Student: What is the target, and where does the binder sit?

Tutor: It is an AAA-ATPase-like domain-containing protein from Muribaculaceae, and a nanobody is modelled against its helices and a short connecting loop. All structures and binding effects here are computed, with no experimental test behind them.

Student: The target sequence is: MEKSFDRLEYLLSEELFFLRPGFSTAMLCREAGGREEDFDDYLMRNFGITLRDMVLLYAETYFRGVLDGK

The starting nanobody is: QVQLQESGGGLVQPGGSLRLSCAASGDISGFLIVGWYRQSPGKQRELVATIYLNGSTYHVYSVKGRFTISRENAKNAWYLQMNSLKPEDTGVYYCHAFLLRSRISWGQGTQVTVSS

Co-folded model of the target and the binder:
Amino acid sequence: MEKSFDRLEYLLSEELFFLRPGFSTAMLCREAGGREEDFDDYLMRNFGITLRDMVLLYAETYFRGVLDGK
Amino acid sequence: QVQLQESGGGLVQPGGSLRLSCAASGDISGFLIVGWYRQSPGKQRELVATIYLNGSTYHVYSVKGRFTISRENAKNAWYLQMNSLKPEDTGVYYCHAFLLRSRISWGQGTQVTVSS
Repeated sequence: MEKSFDRLEYLLSEELFFLRPGFSTAMLCREAGGREEDFDDYLMRNFGITLRDMVLLYAETYFRGVLDGK
Repeated sequence: QVQLQESGGGLVQPGGSLRLSCAASGDISGFLIVGWYRQSPGKQRELVATIYLNGSTYHVYSVKGRFTISRENAKNAWYLQMNSLKPEDTGVYYCHAFLLRSRISWGQGTQVTVSS
């Protein structure tokens, strides 16, 4: 799971995967090489956050930067 | 490398209060997730509370209503206010930070002992 999480985090942080047309959490998990429920359990245990809310956190940070003219 | 240092632990009677502080060696305004974990004797390290960059928080069930996490970006610090302490809260408390790109930092730990 840790290696799959590193891949998932890279997709969110470096590739901005949430911007892709037709994006879904299922698509993200498939690209990261893991099951959505396993990622969700990992995130909740280690960070207290769902996968959906983790994705939203990355997206909010990105769009805040866009709105500020970056 | 960001370095984290806990403070504020100690010995306290049941029902008492402590306030833990985590000081970071650098700017924390971009830290996605910061939080507190604890390790009780004979148990694995467990999540206690987290606060996210967007200001929302999470507290595990066993501490909800008794502990409050907060974050002060201007002081490069976050805190855990612990009220109504119980003997089962005894353990080593670690501050934790998750940055971008899976970079994780841990503090050294501060002992909290709740005993008569």

Numbering runs sequentially along each chain. What does the binder change S102T do?

Tutor: In CDR3, S102 makes a backbone hydrogen bond to target E9. The change is predicted to be harmless but no help, so the baseline, our best design so far, stays. T102 has no lasting target contact, suggesting that bond is dispensable here.

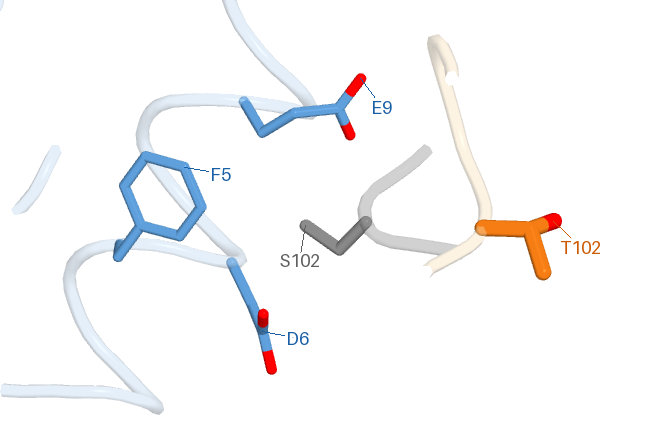
S102T near target F5, D6 and E9, with the old side chain gray, the new orange and target residues blue. The close-ups each come from a single predicted structure, whose polar contacts are dashed; the text follows the consensus of the predictions, so the two can differ.

Student: What about L53V+R101D?

Tutor: L53 in CDR2 rests on target T61, while R101 in CDR3 has a salt bridge to target E14 and a backbone bond to E9. Predicted affinity decreases sharply. No reliable pose emerges, though aspartate may be repelled by those glutamates.

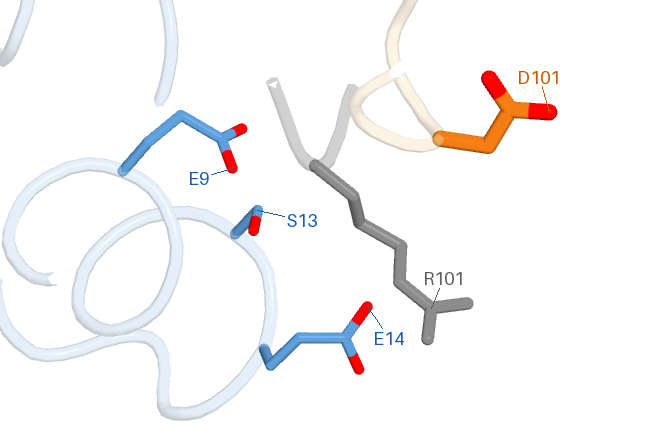
R101D overlaid on the earlier pose, near target E9, S13 and E14.

Student: And L99A+R101G?

Tutor: L99 has no stable target contact, and R101 engages target E9 and E14. This brings a large predicted gain and becomes the baseline. A99 grazes E9, and G101 keeps the backbone bond without the salt bridge. The contacts don't explain the gain; smaller residues may let CDR3 settle better, but neither change can be credited alone.

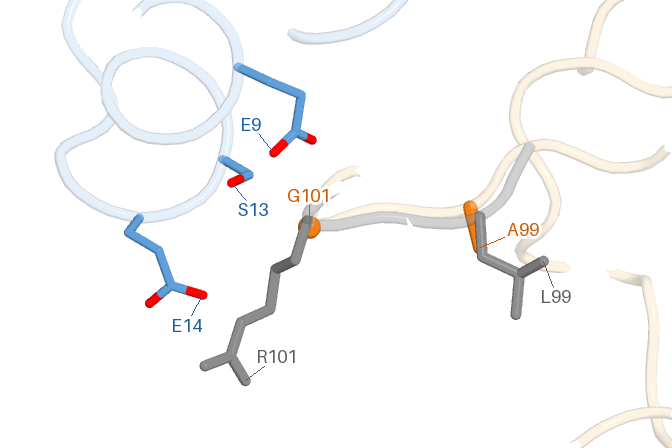
L99A+R101G near target E9, S13 and E14.

Student: How does H96M+F98W fare?

Tutor: Both CDR3 residues touch target F47, and F98 also meets F5 and M54. It is a predicted loss. Those contacts persist and W98 adds target L43, but binder I33 loses F47 and M54. The larger ring may crowd its neighbours.

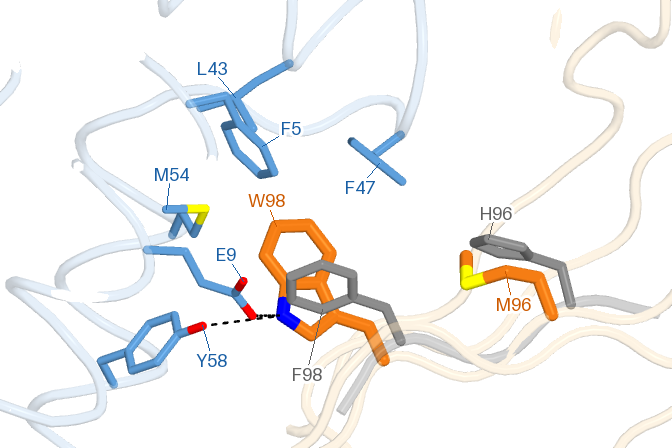
H96M+F98W near target F5, E9, L43, F47, M54 and Y58.

Student: What happens with I33L+Y52R+A99L?

Tutor: I33 in CDR1 lies against target F47 and M54. Y52 in CDR2 bonds to the target backbone at F47 and G48 and covers I49 and L57, while A99 grazes E9. The mutant is predicted to be harmful. R52 trades its backbone bonds for a salt bridge to target D53, L33 shifts from M54 to I49, and L99 makes only glancing contacts. The salt bridge may not repay the disturbed fit.

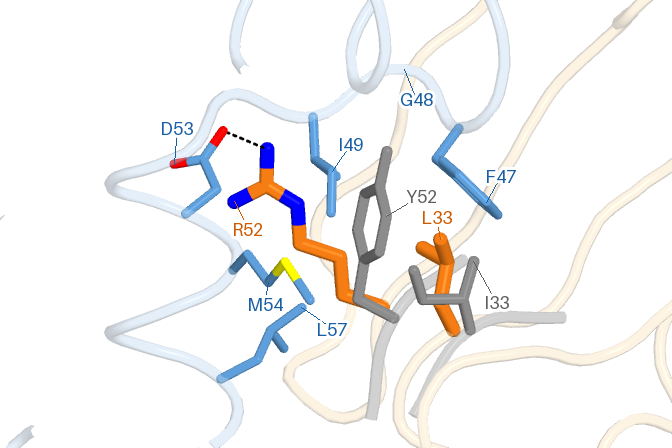
I33L+Y52R near target F47, G48, I49, D53, M54 and L57.

Student: And I33F+F98L+L100Y?

Tutor: I33 and F98 share target F47 and M54, F98 also reaches F5, and L100 leans on target Y58. The predicted loss is large. F33 and Y100 find new partners, but L98 retains only F47, possibly leaving the hydrophobic patch underfilled.

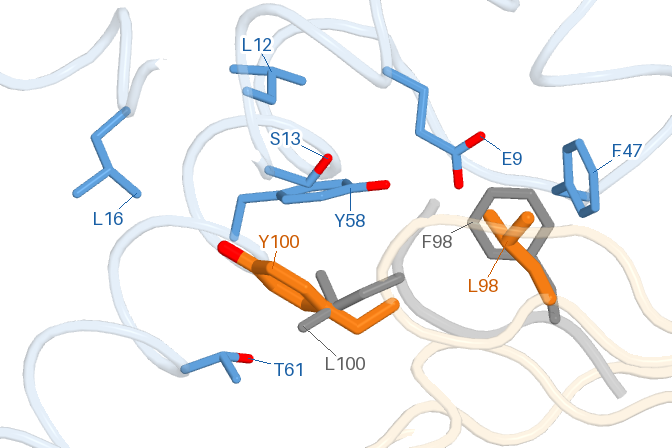
F98L+L100Y near target E9, L12, S13, L16, F47, Y58 and T61.

Student: What does F98L do alone?

Tutor: F98 spans target F5, F47 and M54. Predicted affinity decreases greatly, and leucine again touches only F47. With the tryptophan mutant in mind, phenylalanine seems well sized to bridge these nonpolar side chains.

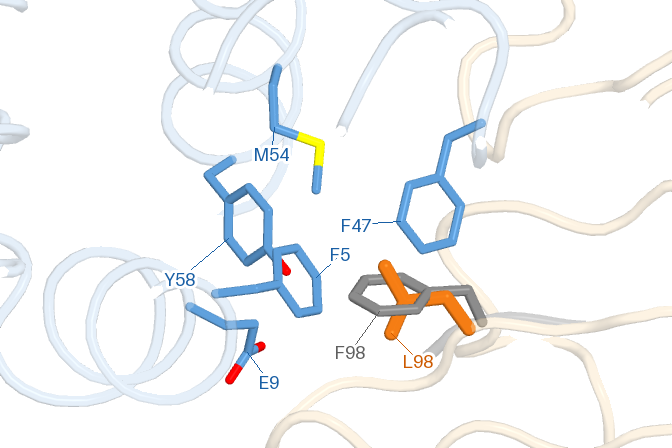
F98L near target F5, E9, F47, M54 and Y58.

Student: How about I33Q+T50G?

Tutor: I33 contacts target F47 and M54, and T50 in CDR2 hydrogen-bonds to F47's backbone. The pair is predicted to be very harmful. Q33 bonds to that backbone but loses M54, G50 makes no lasting contact, and binder F98 loses target F5. A replacement hydrogen bond apparently cannot offset poorer nonpolar packing.

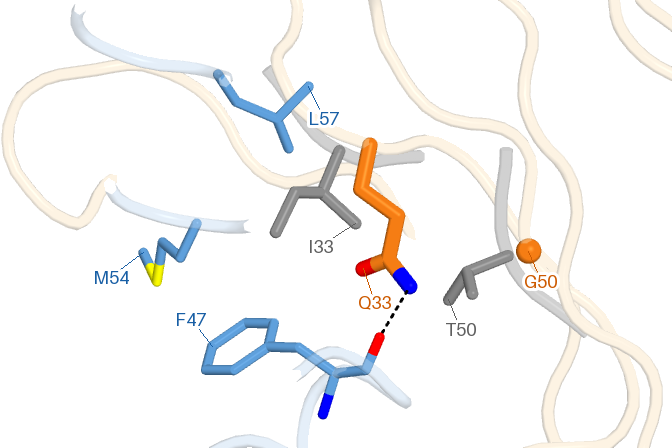
I33Q+T50G near target F47, M54 and L57.

Student: What comes of L32F+L100Y+S102Y?

Tutor: L32 in CDR1 touches target Y58 and T61, L100 shares that Y58, and S102 bonds to target E9. A large predicted loss follows. F32 adds target L57 and Y100 bonds to target S13's backbone, but Y102 only brushes E9, and binder I33, Y52 and N54 lose contacts. Three added rings may shift the binder's seating.

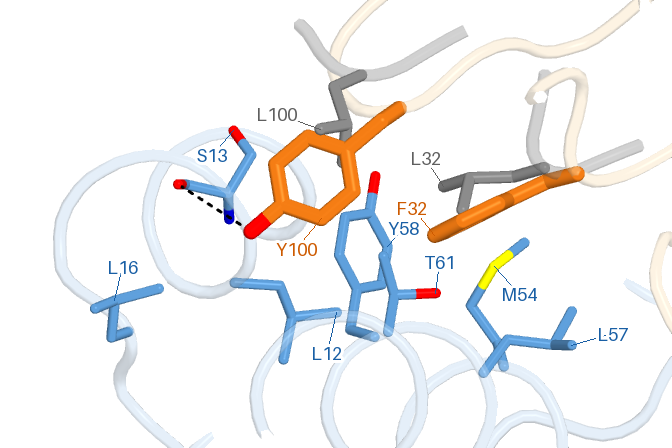
L32F+L100Y near target L12, S13, L16, M54, L57, Y58 and T61.

Student: And Y58Q, on the binder?

Tutor: This CDR2 tyrosine lies over target M44 and G48. Predicted affinity decreases steeply. There is no dependable pose to inspect, but glutamine probably cannot replace a flat ring against the target loop.

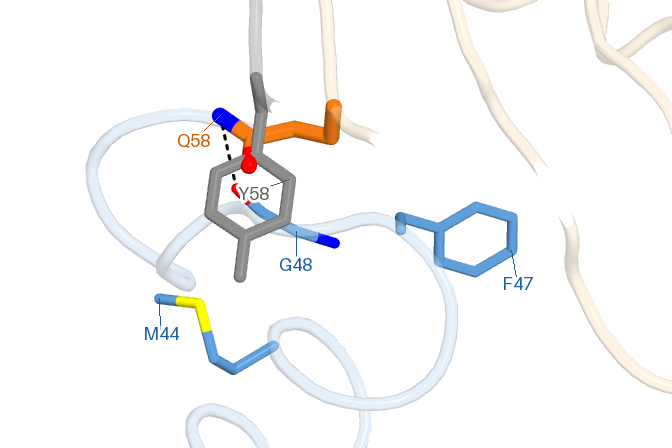
Binder Y58Q near target M44, F47 and G48.

Student: What about T50R?

Tutor: T50 bonds to the backbone of target F47. The change is predicted to be very harmful. The pose becomes uncertain; arginine may be too long for a position so close to the target.

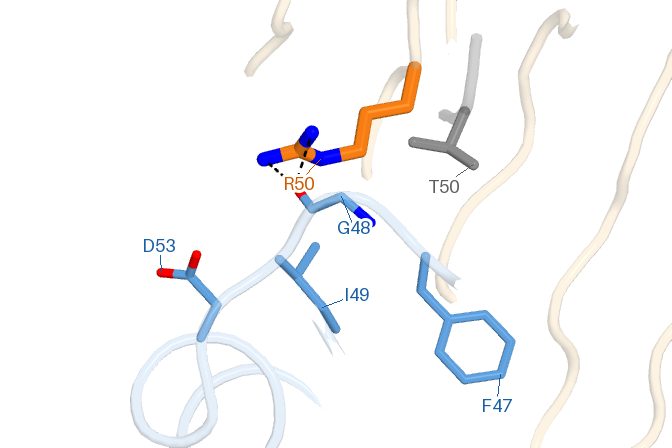
T50R near target F47, G48, I49 and D53.

Student: How does L53I fare?

Tutor: L53 rests on target T61. Predicted affinity increases, making this the baseline. I53 only skims target L57 and T61, so the contacts offer no clear explanation. Its branching near the backbone might suit CDR2's shape.

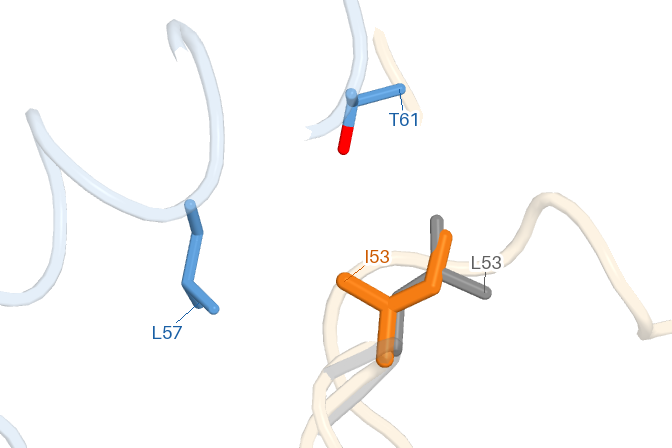
L53I near target L57 and T61.

Student: And V34L+Y52R+L100P?

Tutor: V34 has no stable target contact, Y52 bonds to the target backbone at F47 and G48, and L100 now touches target S13 and Y58. The combination is predicted to be helpful and becomes the baseline. L34 stays off the interface, and P100 keeps target Y58. R52 covers I49 and L57 and, unlike in the earlier Y52R mutant, keeps the G48 bond. Proline may steady CDR3, but the individual contributions are unresolved.

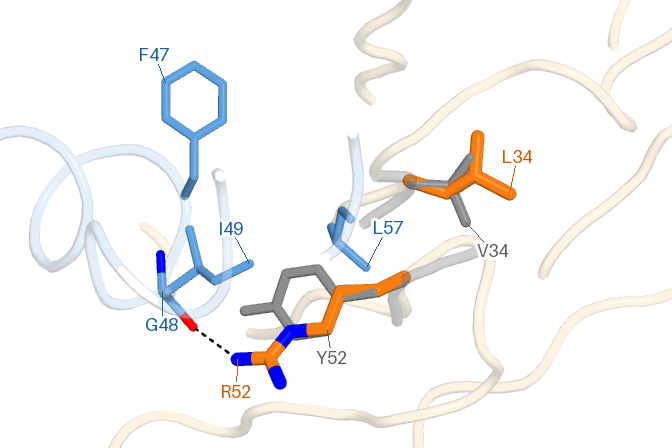
V34L+Y52R with target F47, G48, I49 and L57.

Student: What does L32F do alone?

Tutor: L32 now touches only target Y58. Predicted affinity is essentially unchanged, so the baseline stays. F32 adds target L57 and T61, a reminder that extra contact need not improve a design.

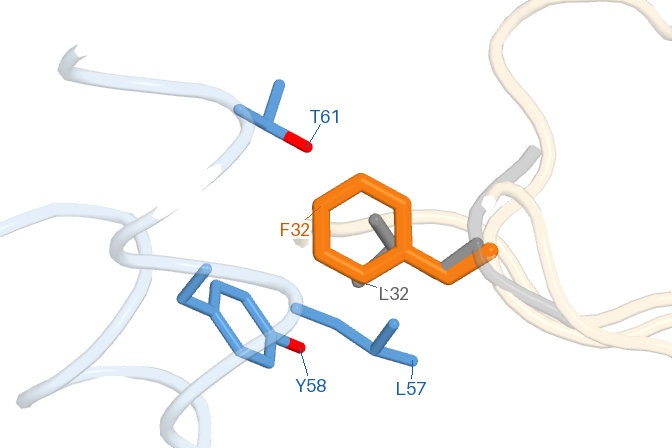
L32F near target L57, Y58 and T61.

Student: What happens with R52W+Y58L?

Tutor: R52 bonds to target G48's backbone and covers I49 and L57, while binder Y58 lies over target M44 and G48. The result is a large predicted loss. W52 packs against I49, D53 and L57 without the bond, and L58 keeps tyrosine's partners. The missing bond, the missing ring at 58, or both could be responsible.

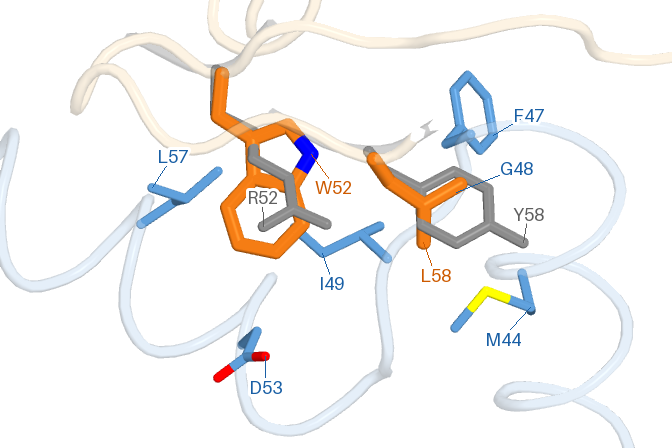
R52W+Y58L near target M44, F47, G48, I49, D53 and L57.

Student: And L32N+G101E?

Tutor: L32 touches target Y58, and G101 has a backbone bond to target E9. Predicted affinity decreases sharply, leaving no trustworthy pose. Asparagine may weaken nonpolar packing, while glutamate, like the earlier aspartate, may be repelled by target E9 and E14.

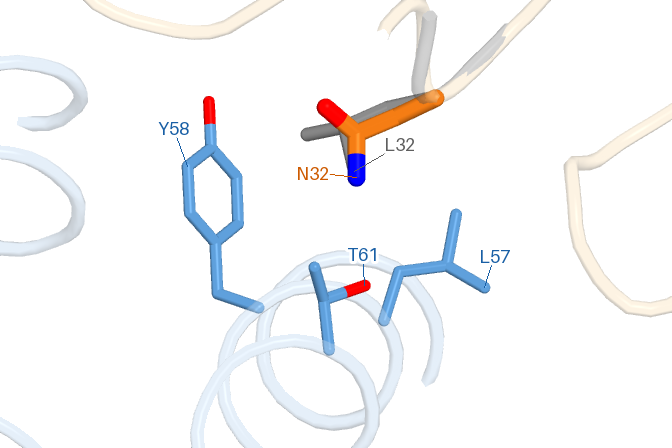
L32N overlaid on the earlier pose, near target L57, Y58 and T61.

Student: Which design is best overall?

Tutor: The one carrying V34L+Y52R+L53I+L99A+L100P+R101G, with a confidently modelled interface and a large predicted gain over the start. Its sequence is: QVQLQESGGGLVQPGGSLRLSCAASGDISGFLILGWYRQSPGKQRELVATIRINGSTYHVYSVKGRFTISRENAKNAWYLQMNSLKPEDTGVYYCHAFAPGSRISWGQGTQVTVSS

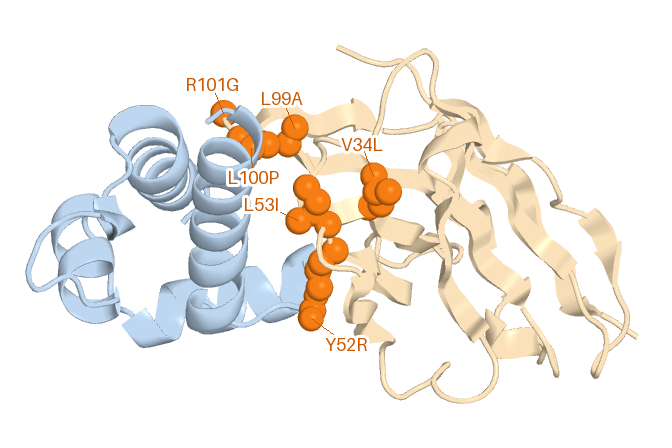
The final complex, with the target pale blue, the binder pale orange and changed side chains as orange spheres.

Student: So what does this target want from a binder?

Tutor: The predictions favor a snug, mostly nonpolar fit around target F47, supplied by binder I33, L47, H96 and especially F98, whose ring also reaches target F5 and M54. They favor hydrogen bonds to the target backbone at N46, F47 and G48, from binder Y37, a compact T50, and tyrosine or arginine at 52. An aromatic ring at binder 58 suits target M44 and G48, while binder L32 and P100 cover target Y58.

They also favor isoleucine at binder 53 and small residues at 99 and 101, with CDR3 keeping backbone bonds to target E9. They disfavor shrinking F98, replacing the ring at binder 58 or putting arginine at 50. Judging only from combined changes, they also argue against acidic residues at 101, polar ones at 32 or 33, and several added rings at once.